# An antibody Fv against a basic surface of an ethanolamine utilization protein

An arginine in a loop gave this site its character: in the starting model, it faced a glutamate from the antibody's heavy chain, and an arginine and a tryptophan from the light chain. It belonged to the target, an ethanolamine utilization protein from Eubacteriales. Nothing here was measured; every structure and outcome is a computed prediction.

Target sequence: MDLEERDGALVITRLPVEQMGALALGLALSDQEAQVLRALLEGRKVKVLETGLEYKEYRKTAPLGVYQKFTSLERELREMGVCVVRNRHW

Starting Fv: VH: QVQLVQSGAEVKKPGASVKVSCKAFGYTFTSYDIHWVRQAPGQGLEWVGWIGIKNPNTKYAQKFQGRVTMTRDTSISTAYMELSRLRSDDTAVYYCAREDDEDDDEYNSVWGQGTMVTVSS VL: DIQMTQSPSSVSASVGDRVTIACRASQDVIYDVNWYQQRPGKAPQLLIYAADDLASGVPSRFSGSGSGTDFTLTINSLQPEDFATYYCQQRPWIFETFGGGTKLEIK

Here is the predicted structure of the unmutated complex.
Amino acid sequence: MDLEERDGALVITRLPVEQMGALALGLALSDQEAQVLRALLEGRKVKVLETGLEYKEYRKTAPLGVYQKFTSLERELREMGVCVVRNRHW
Amino acid sequence: QVQLVQSGAEVKKPGASVKVSCKAFGYTFTSYDIHWVRQAPGQGLEWVGWIGIKNPNTKYAQKFQGRVTMTRDTSISTAYMELSRLRSDDTAVYYCAREDDEDDDEYNSVWGQGTMVTVSS
Amino acid sequence: DIQMTQSPSSVSASVGDRVTIACRASQDVIYDVNWYQQRPGKAPQLLIYAADDLASGVPSRFSGSGSGTDFTLTINSLQPEDFATYYCQQRPWIFETFGGGTKLEIK
């Protein structure tokens, strides 16, 4: 996963499918997940770029049930306080 | 100047097949995928399916599975939709539509002019 | 399978009016909803993508809003060319689904 600091927010610029699942479950399988989860626990702004959500690249190939699992994970991340932002200038 | 030009209207009998063509102009044909959408007279839009152009793959709406085949010929920048075992409720205007990438600077939608397919006995 | 329910199915309005059209998805589509305008005898044209972004060349009197399951298209100060049928469409995955349409008629 790729992380940047912007205006006091922690921004996820790329979120691989394996790390998305870990974050949504509250699991720190690497220092990066730990950093994101700690930021959320501390009440910091956490954002993810829409274009950084790897699962969306599989919209045309994934079976329905697999793709819907990831749309549910995106909803869970939003409920945890992650803001999905559209940024086309990246 | 970007456009999709479809083949002309067809009149068919029940049980026949129809093949509609969709020729691309003014862009790199392999850079964008094609959707097919139909509209029965006085009715709404109905998605028929999708074909990947660069990497040929297809997805069809369940109600058309087994009756529709989407193909393309990249040498002449043309996509095709063939619908078999036609019934009267297949009477509709059939559109091809280019799927734009949201990451492009100019996001837009390109549709063909439509092909009327009439199925009557 | 995702259902898109549009309301109203038709609306009568006058030039200069504001009109709001609603679209509800049967499950969370996040914000990946498009709006199309279709004039009689013509192919649909994209107005709004990703719930609230205007397509190229679309007048600013058109706007979209919503996220999750509830989406709206608003047309401010109707013009004569705006009398058409409007469709929403979900796009989060490959099996695209259209709403039933809303016919906007002159009063």
């Amino acid at each position: 996963m790729d992380l940047e600091e912007r205006d006091g927010a922690l921004v996820i610029t790329r979120l691989p499918v394996e790390q998305m699942g870990a974050l949504a479950l509250g699991l720190a399988l690497s220092d990066q997940e730990a950093q994101v989860l700690r930021a959320l626990l501390e009440g910091r702004k956490v954002k993810v770029l829409e274009t950084g959500l790897e699962y969306k690249e599989y919209r045309k190939t994934a079976p329905l049930g697999v793709y819907q699992k990831f749309t549910s994970l995106e909803r869970e991340l939003r409920e945890m306080g992650v803001c999905v932002v559209r940024n086309r200038h990246w | 100047q970007v456009q999709l030009v479809q083949s002309g209207a067809e009149v068919k009998k029940p049980g026949a097949s129809v093949k509609v063509s969709c020729k691309a102009f003014g862009y790199t044909f392999t850079s964008y995928d094609i959707h097919w959408v139909r509209q029965a007279p006085g009715q709404g839009l109905e998605w028929v399916g999708w074909i990947g152009i660069k990497n040929p793959n297809t997805k069809y709406a369940q109600k058309f599975q087994g009756r529709v085949t989407m193909t393309r010929d990249t040498s002449i920048s043309t996509a095709y939709m063939e619908l078999s075992r036609l019934r009267s409720d297949d009477t509709a205007v059939y559109y091809c539509a280019r799927e734009d990438d949201e990451d492009d600077d100019e996001y837009n939608s390109v549709w063909g002019q439509g092909t009327m397919v009439t199925v009557s006995s | 399978d995702i259902q898109m329910t549009q309301s109203p199915s038709s609306v009568s309005a006058s030039v200069g009016d504001r009109v709001t059209i609603a679209c509800r998805a049967s499950q969370d589509v996040i914000y990946d909803v498009n709006w199309y305008q279709q004039r009689p005898g013509k192919a649909p044209q994209l107005l709004i993508y990703a719930a609230d972004d205007l397509a190229s060349g679309v007048p600013s009197r058109f706007s979209g809003s919503g996220s999750g399951t509830d989406f709206t298209l608003t047309i401010n100060s109707l013009q004569p060319e705006d009398f058409a049928t409007y469709y929403c469409q979900q796009r989060p995955w490959i099996f695209e689904t259209f709403g039933g349409g809303t016919k906007l008629e002159i009063k």

Antibody residues carry H: or L: for the heavy or light chain, and target residues have no prefix. Numbering runs sequentially along each chain.

That arginine, R59, sat beside K60, and the heavy chain met the pair with acidic side chains. The light chain lay along a helical stretch from L64 to R78 and reached another loop arginine, R86. Each variant below was ranked against the incumbent, the best design up to that point.

## Trial 1: H:E99Q and L:D52W

H:E99 in CDR-H3 formed salt bridges with R59 and K60, and L:D52 in CDR-L2 formed one with R86. With both replaced, predicted affinity fell. The variant could not be placed reliably on the target, plausibly because it had given up a charge partner at two basic patches.

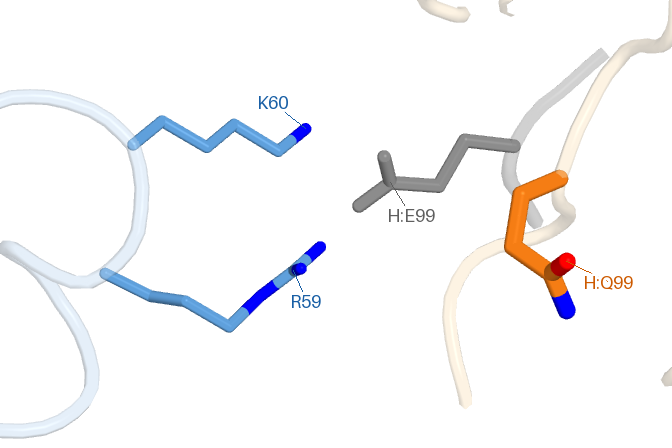
H:E99Q near R59 and K60, overlaid on the earlier pose, with the old side chain gray, the new one orange and target residues blue. These views use one predicted model apiece and draw its polar contacts as dashes; the text counts only contacts that most of the models share.

## Trial 2: L:Q27L and L:P92T

L:Q27 in CDR-L1 hydrogen-bonded to Q68, while L:P92 in CDR-L3 made a backbone hydrogen bond to Y67. The variant outperformed the start in silico and became the incumbent. L:L27 only grazed Q68, and L:T92 brushed R59, Y67 and T71, but L:E96 gained a salt bridge with R59. Without proline the loop may have settled differently, though neither change was tested alone.

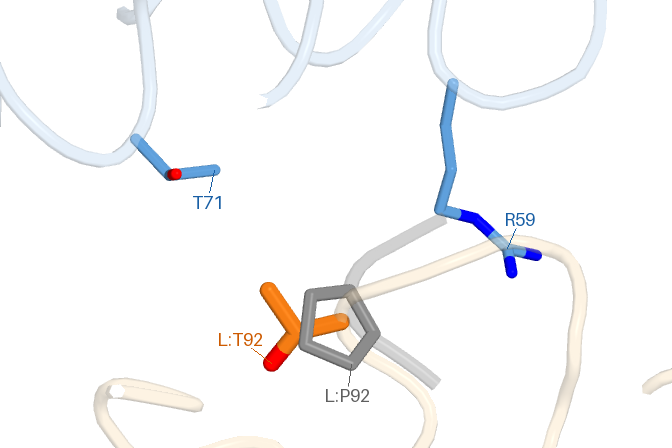
L:P92T with R59 and T71.

## Trial 3: L:Y31A and L:E96K

L:Y31 in CDR-L1 lay against E50 and R86, hydrogen-bonding to the former, and L:E96 held its new bridge to R59. Computed binding went down. No dependable pose emerged, but a lysine facing R59 would turn attraction into repulsion, a likely contributor.

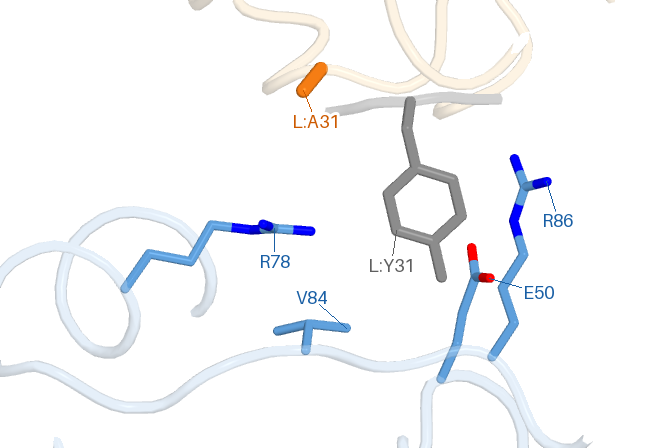
L:Y31A with E50, R78, V84 and R86.

## Trial 4: H:W50L and L:A50Y

H:W50 in CDR-H2 rested against K60, and L:A50 in CDR-L2 made a backbone hydrogen bond to R86. The pair was predicted to diminish binding, and the docking became uncertain. Leucine may have covered the lysine less well than an indole, or tyrosine may have crowded R86.

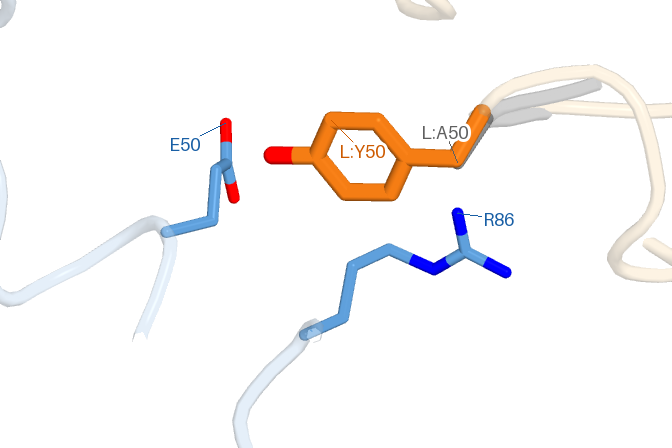
L:A50Y near E50 and R86, overlaid on the earlier pose.

## Trial 5: L:L27N and L:D53Y

L:L27 had only glancing contact with Q68, whereas L:D53 in CDR-L2 was salt-bridged to R86. This variant underperformed in silico. Without a trustworthy complex, the contacts could not say whether the polar asparagine or the bulky tyrosine was responsible.

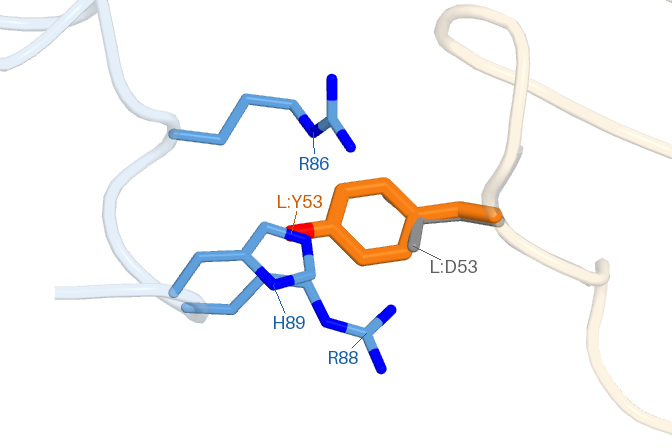
L:D53Y near R86, R88 and H89, overlaid on the earlier pose.

## Trial 6: L:T92P and L:E96K

L:T92, lightly touching R59, Y67 and T71, went back to proline, and lysine again replaced the L:E96 that paired with R59. Predicted affinity decreased, and the binding mode was unresolved. Repulsion from R59 was again plausible, although the proline also undid part of trial 2.

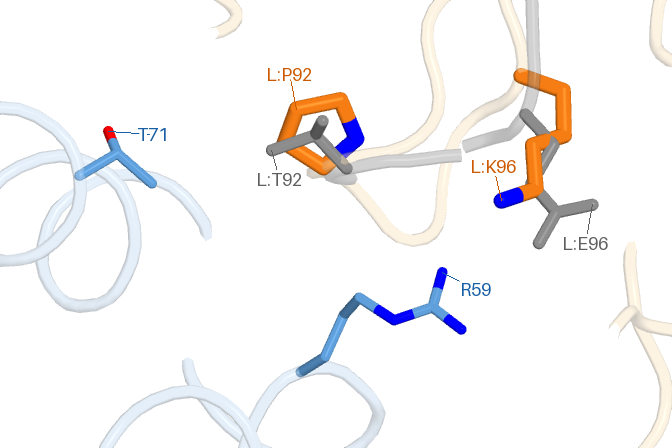
L:T92P and L:E96K with R59 and T71.

## Trial 7: L:D53E and L:E96L

Both old residues made salt bridges, L:D53 with R86 and L:E96 with R59. Computed binding was essentially unchanged, and the incumbent stayed. The replacements merely skimmed those arginines, and L:D52 lost its bridge to R86 too. The L:E96 bridge thus looked dispensable, suggesting that any harm from lysine there came from its positive charge.

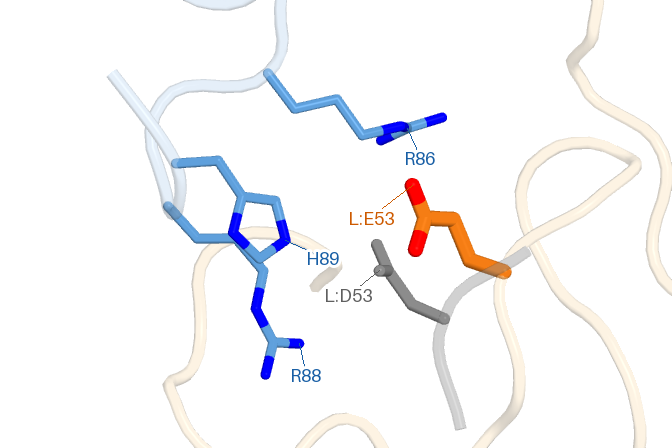
L:D53E with R86, R88 and H89.

## Trial 8: H:D105Q and L:I94E

H:D105 in CDR-H3 just reached R88, while L:I94 in CDR-L3 nestled against R59 and K60. Predicted affinity fell sharply, leaving no credible pose. Glutamate might seem suited to two basic neighbours, but their side chains have long nonpolar stems, which isoleucine probably matched better. Losing the heavy-chain acid may also have mattered.

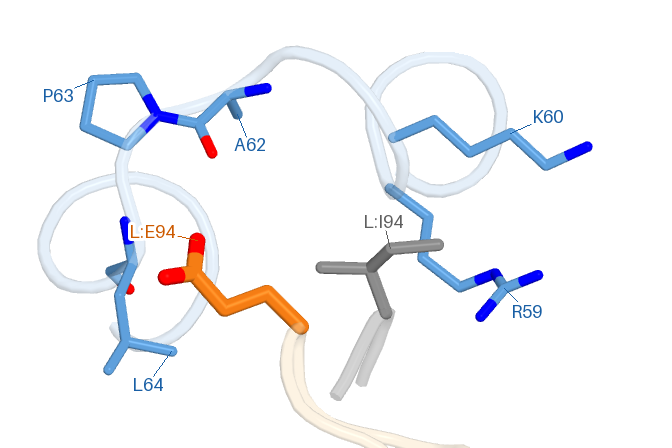
L:I94E near R59, K60 and L64, overlaid on the earlier pose.

## Trial 9: H:D33W and L:R91E

H:D33 in CDR-H1 formed a salt bridge with K60. L:R91 in CDR-L3 made a backbone hydrogen bond to R59, despite their like charges. Computed binding went down, and the Fv had no well-defined placement. Any relief of repulsion was apparently outweighed, perhaps by the loss of an acid beside K60.

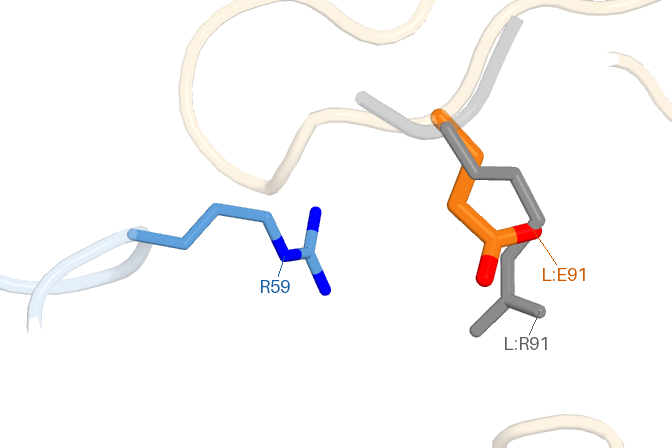
L:R91E near R59, overlaid on the earlier pose.

## Trial 10: L:D53V and L:W93Q

L:D53 paired with R86. L:W93 in CDR-L3 spread across L64, Y67, Q68 and T71 and made a backbone hydrogen bond to R59. Predicted affinity held about level, so the incumbent remained.

L:V53 made no lasting contact, and the L:E96 bridge to R59 disappeared. L:Q93, however, kept the R59 bond, still lay against L64 and Y67, and added a hydrogen bond to the A62 backbone, which may have offset the losses.

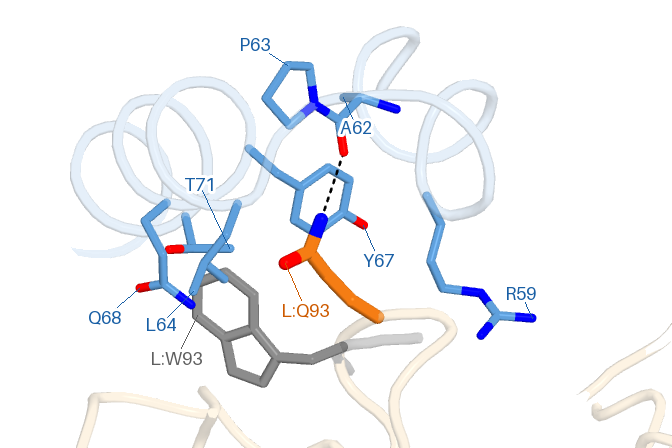
L:W93Q with R59, A62, L64 and Y67.

## Trial 11: H:K59E and L:I30W

H:K59 in CDR-H2 brushed K60 and T61, and L:I30 in CDR-L1 sat against E74 and R78. The variant underperformed by a wide margin in silico and gave no reliable complex. Tryptophan may have been too large for a position already against the helix, though the charge reversal could have contributed.

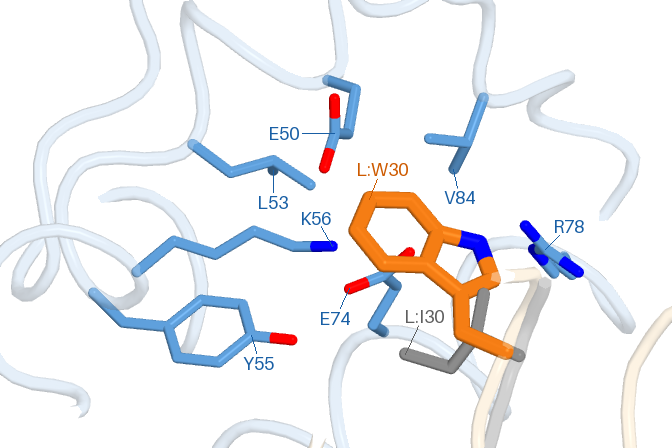
L:I30W near Y55, E74 and R78, overlaid on the earlier pose.

## Trial 12: L:T92F and L:E96K

Phenylalanine replaced the threonine that skimmed R59, Y67 and T71, and lysine replaced the glutamate bridged to R59. Together they were predicted to diminish binding, with the pose left in doubt. Every variant carrying L:E96K had now lost ground, consistent with repulsion, although that change was never isolated.

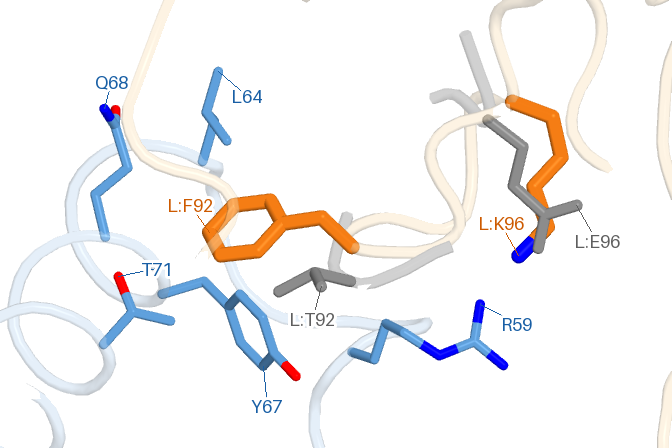
L:T92F and L:E96K with R59, Y67 and T71.

## Trial 13: H:K59V and L:Y31R

H:K59 made marginal contact with K60 and T61, while L:Y31 hydrogen-bonded to E50 and leaned on R86. Predicted affinity decreased, and no convincing arrangement was found. Arginine could in principle have paired with E50, but repulsion from R86 may have counted for more.

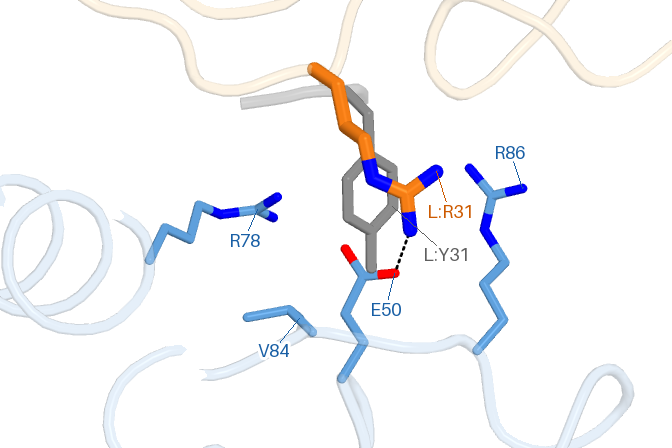
L:Y31R with E50, R78, V84 and R86.

## Trial 14: H:W50Q and L:T92E

H:W50 covered K60, and L:T92 sat at the fringe of R59, Y67 and T71. Computed binding went down steeply. The model was too uncertain to show new contacts, but losing the aromatic platform under K60 and burying a carboxylate near Y67 were both plausible costs.

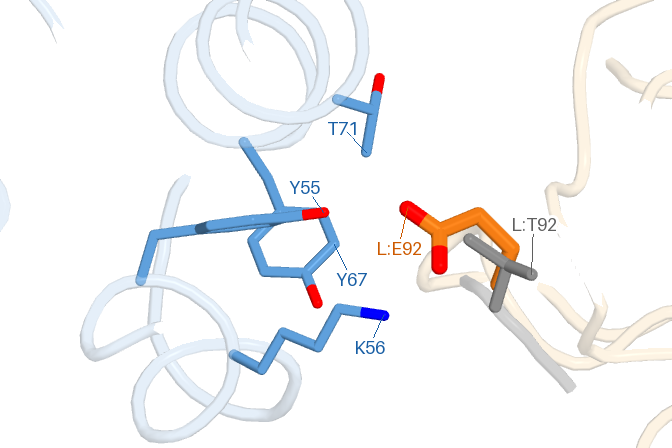
L:T92E near Y55, K56, Y67 and T71, overlaid on the earlier pose.

## Trial 15: L:D28S and L:Y49R

L:D28 in CDR-L1 scarcely reached R75, and the framework residue L:Y49 hydrogen-bonded to R88. A large fall in predicted affinity followed, with no settled pose. The likelier cause was exchanging a hydrogen-bond partner of R88 for a like charge, though the serine could not be excluded.

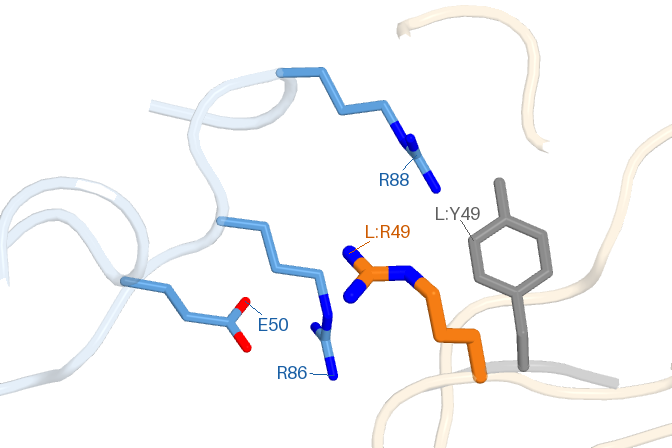
L:Y49R with E50, R86 and R88.

## Trial 16: L:D28W and L:T92L

Both old residues touched the target only lightly, L:D28 at R75 and L:T92 at R59, Y67 and T71. Predicted affinity rose, making this the incumbent.

L:W28 lay across T71, R75 and R78, and L:L92 fitted against Y67 and T71. L:W93 gave up Q68 but gained contact with P63 and a hydrogen bond to the A62 backbone. Together, the larger nonpolar side chains probably filled loosely occupied space along the helix.

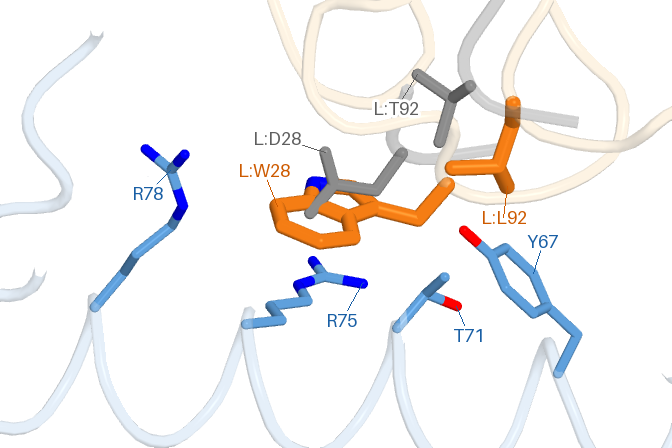
L:D28W and L:T92L with Y67, T71, R75 and R78.

## Trial 17: L:Y31D and L:D53E

L:Y31 still hydrogen-bonded to E50 and lay against both it and R86, while L:D53 bridged to R86. The changes were predicted to boost binding, and both were carried forward.

L:D31 gained a salt bridge with R86, despite sitting near the acidic E50, and L:E53 both paired with R86 and lay along it. L:L27 lost contact with Q68. Since L:D53E had brought no net gain in trial 7, the extra acid at L:31 may have been decisive, but the backgrounds differed.

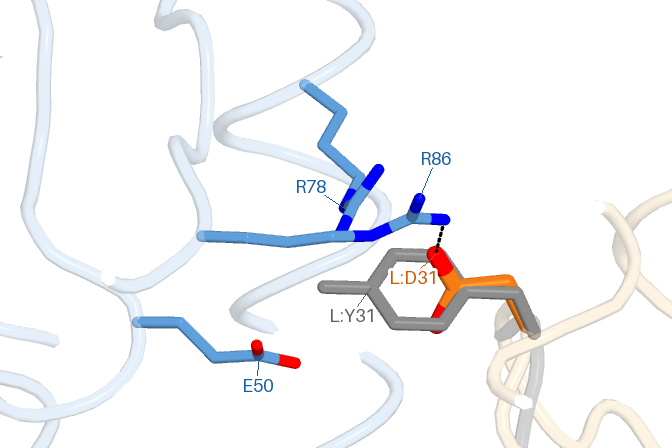
L:Y31D with E50, R78 and R86.

## Trial 18: H:D33R and H:E99D

H:D33 was salt-bridged to K60, and H:E99 to both R59 and K60. Predicted affinity decreased greatly, and the incumbent stood.

H:R33 pressed its positive charge against K60, while H:D99, presumably too short, held no stable contact. H:E106 picked up bridges to R59 and K60, and H:D105 one to R88, but packing was lost between H:W50 and K60, L:L27 and L64, and L:I94 and R59. The substitute bridges apparently could not make up for the disruption.

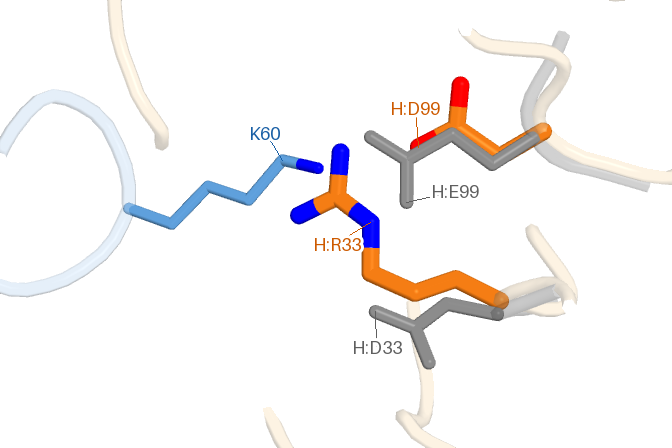
H:D33R and H:E99D beside K60, with the earlier binder overlaid on the new pose.

## The best design

The variant from trial 17 ranked highest and far outperformed the start in silico, with a moderately confident interface. It differed from the start only in the light chain, by L:Q27L, L:D28W, L:Y31D, L:D53E and L:P92L.

Final Fv: VH: QVQLVQSGAEVKKPGASVKVSCKAFGYTFTSYDIHWVRQAPGQGLEWVGWIGIKNPNTKYAQKFQGRVTMTRDTSISTAYMELSRLRSDDTAVYYCAREDDEDDDEYNSVWGQGTMVTVSS VL: DIQMTQSPSSVSASVGDRVTIACRASLWVIDDVNWYQQRPGKAPQLLIYAADELASGVPSRFSGSGSGTDFTLTINSLQPEDFATYYCQQRLWIFETFGGGTKLEIK

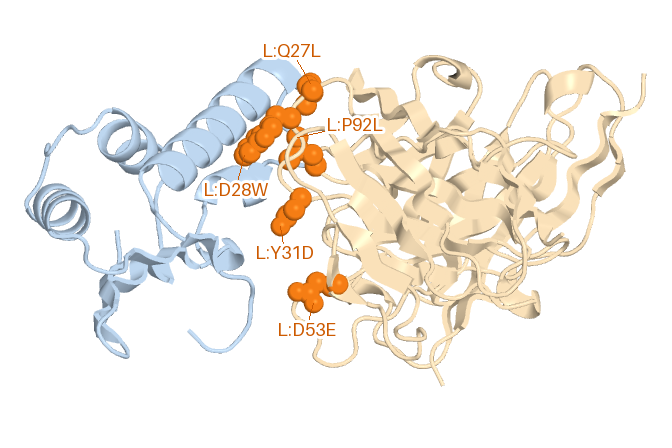
The whole final complex, with the target pale blue, the binder pale orange and side chains that differ from the start as orange spheres.

## What the predictions favored

Because changes came in pairs, preferences at single positions remained inferences. At the basic loops, the predictions favored acids with enough reach: H:D33 and H:E99 at the R59 and K60 patch, and L:D31, L:D52 and L:E53 around R86. They also favored nonpolar support for the first patch, from the aromatic H:W50 and the aliphatic L:I94.

Along the helix, they favored hydrophobic side chains sized to the available room: leucine at L:27 and L:92, tryptophan at L:28, and the more compact isoleucine at L:30. Some latitude remained, since variants with glutamine at L:93, valine at L:53 or leucine at L:96 held their computed binding.

The changes to avoid were positive charges facing the target's basic residues, at H:33, L:31, L:49 and L:96; acids at the packing positions L:92 and L:94; and large rings at L:30 or in CDR-L2. Overall, the predictions favored a binder that met the arginines and lysine of the loops with carboxylates and covered the helix with close nonpolar packing.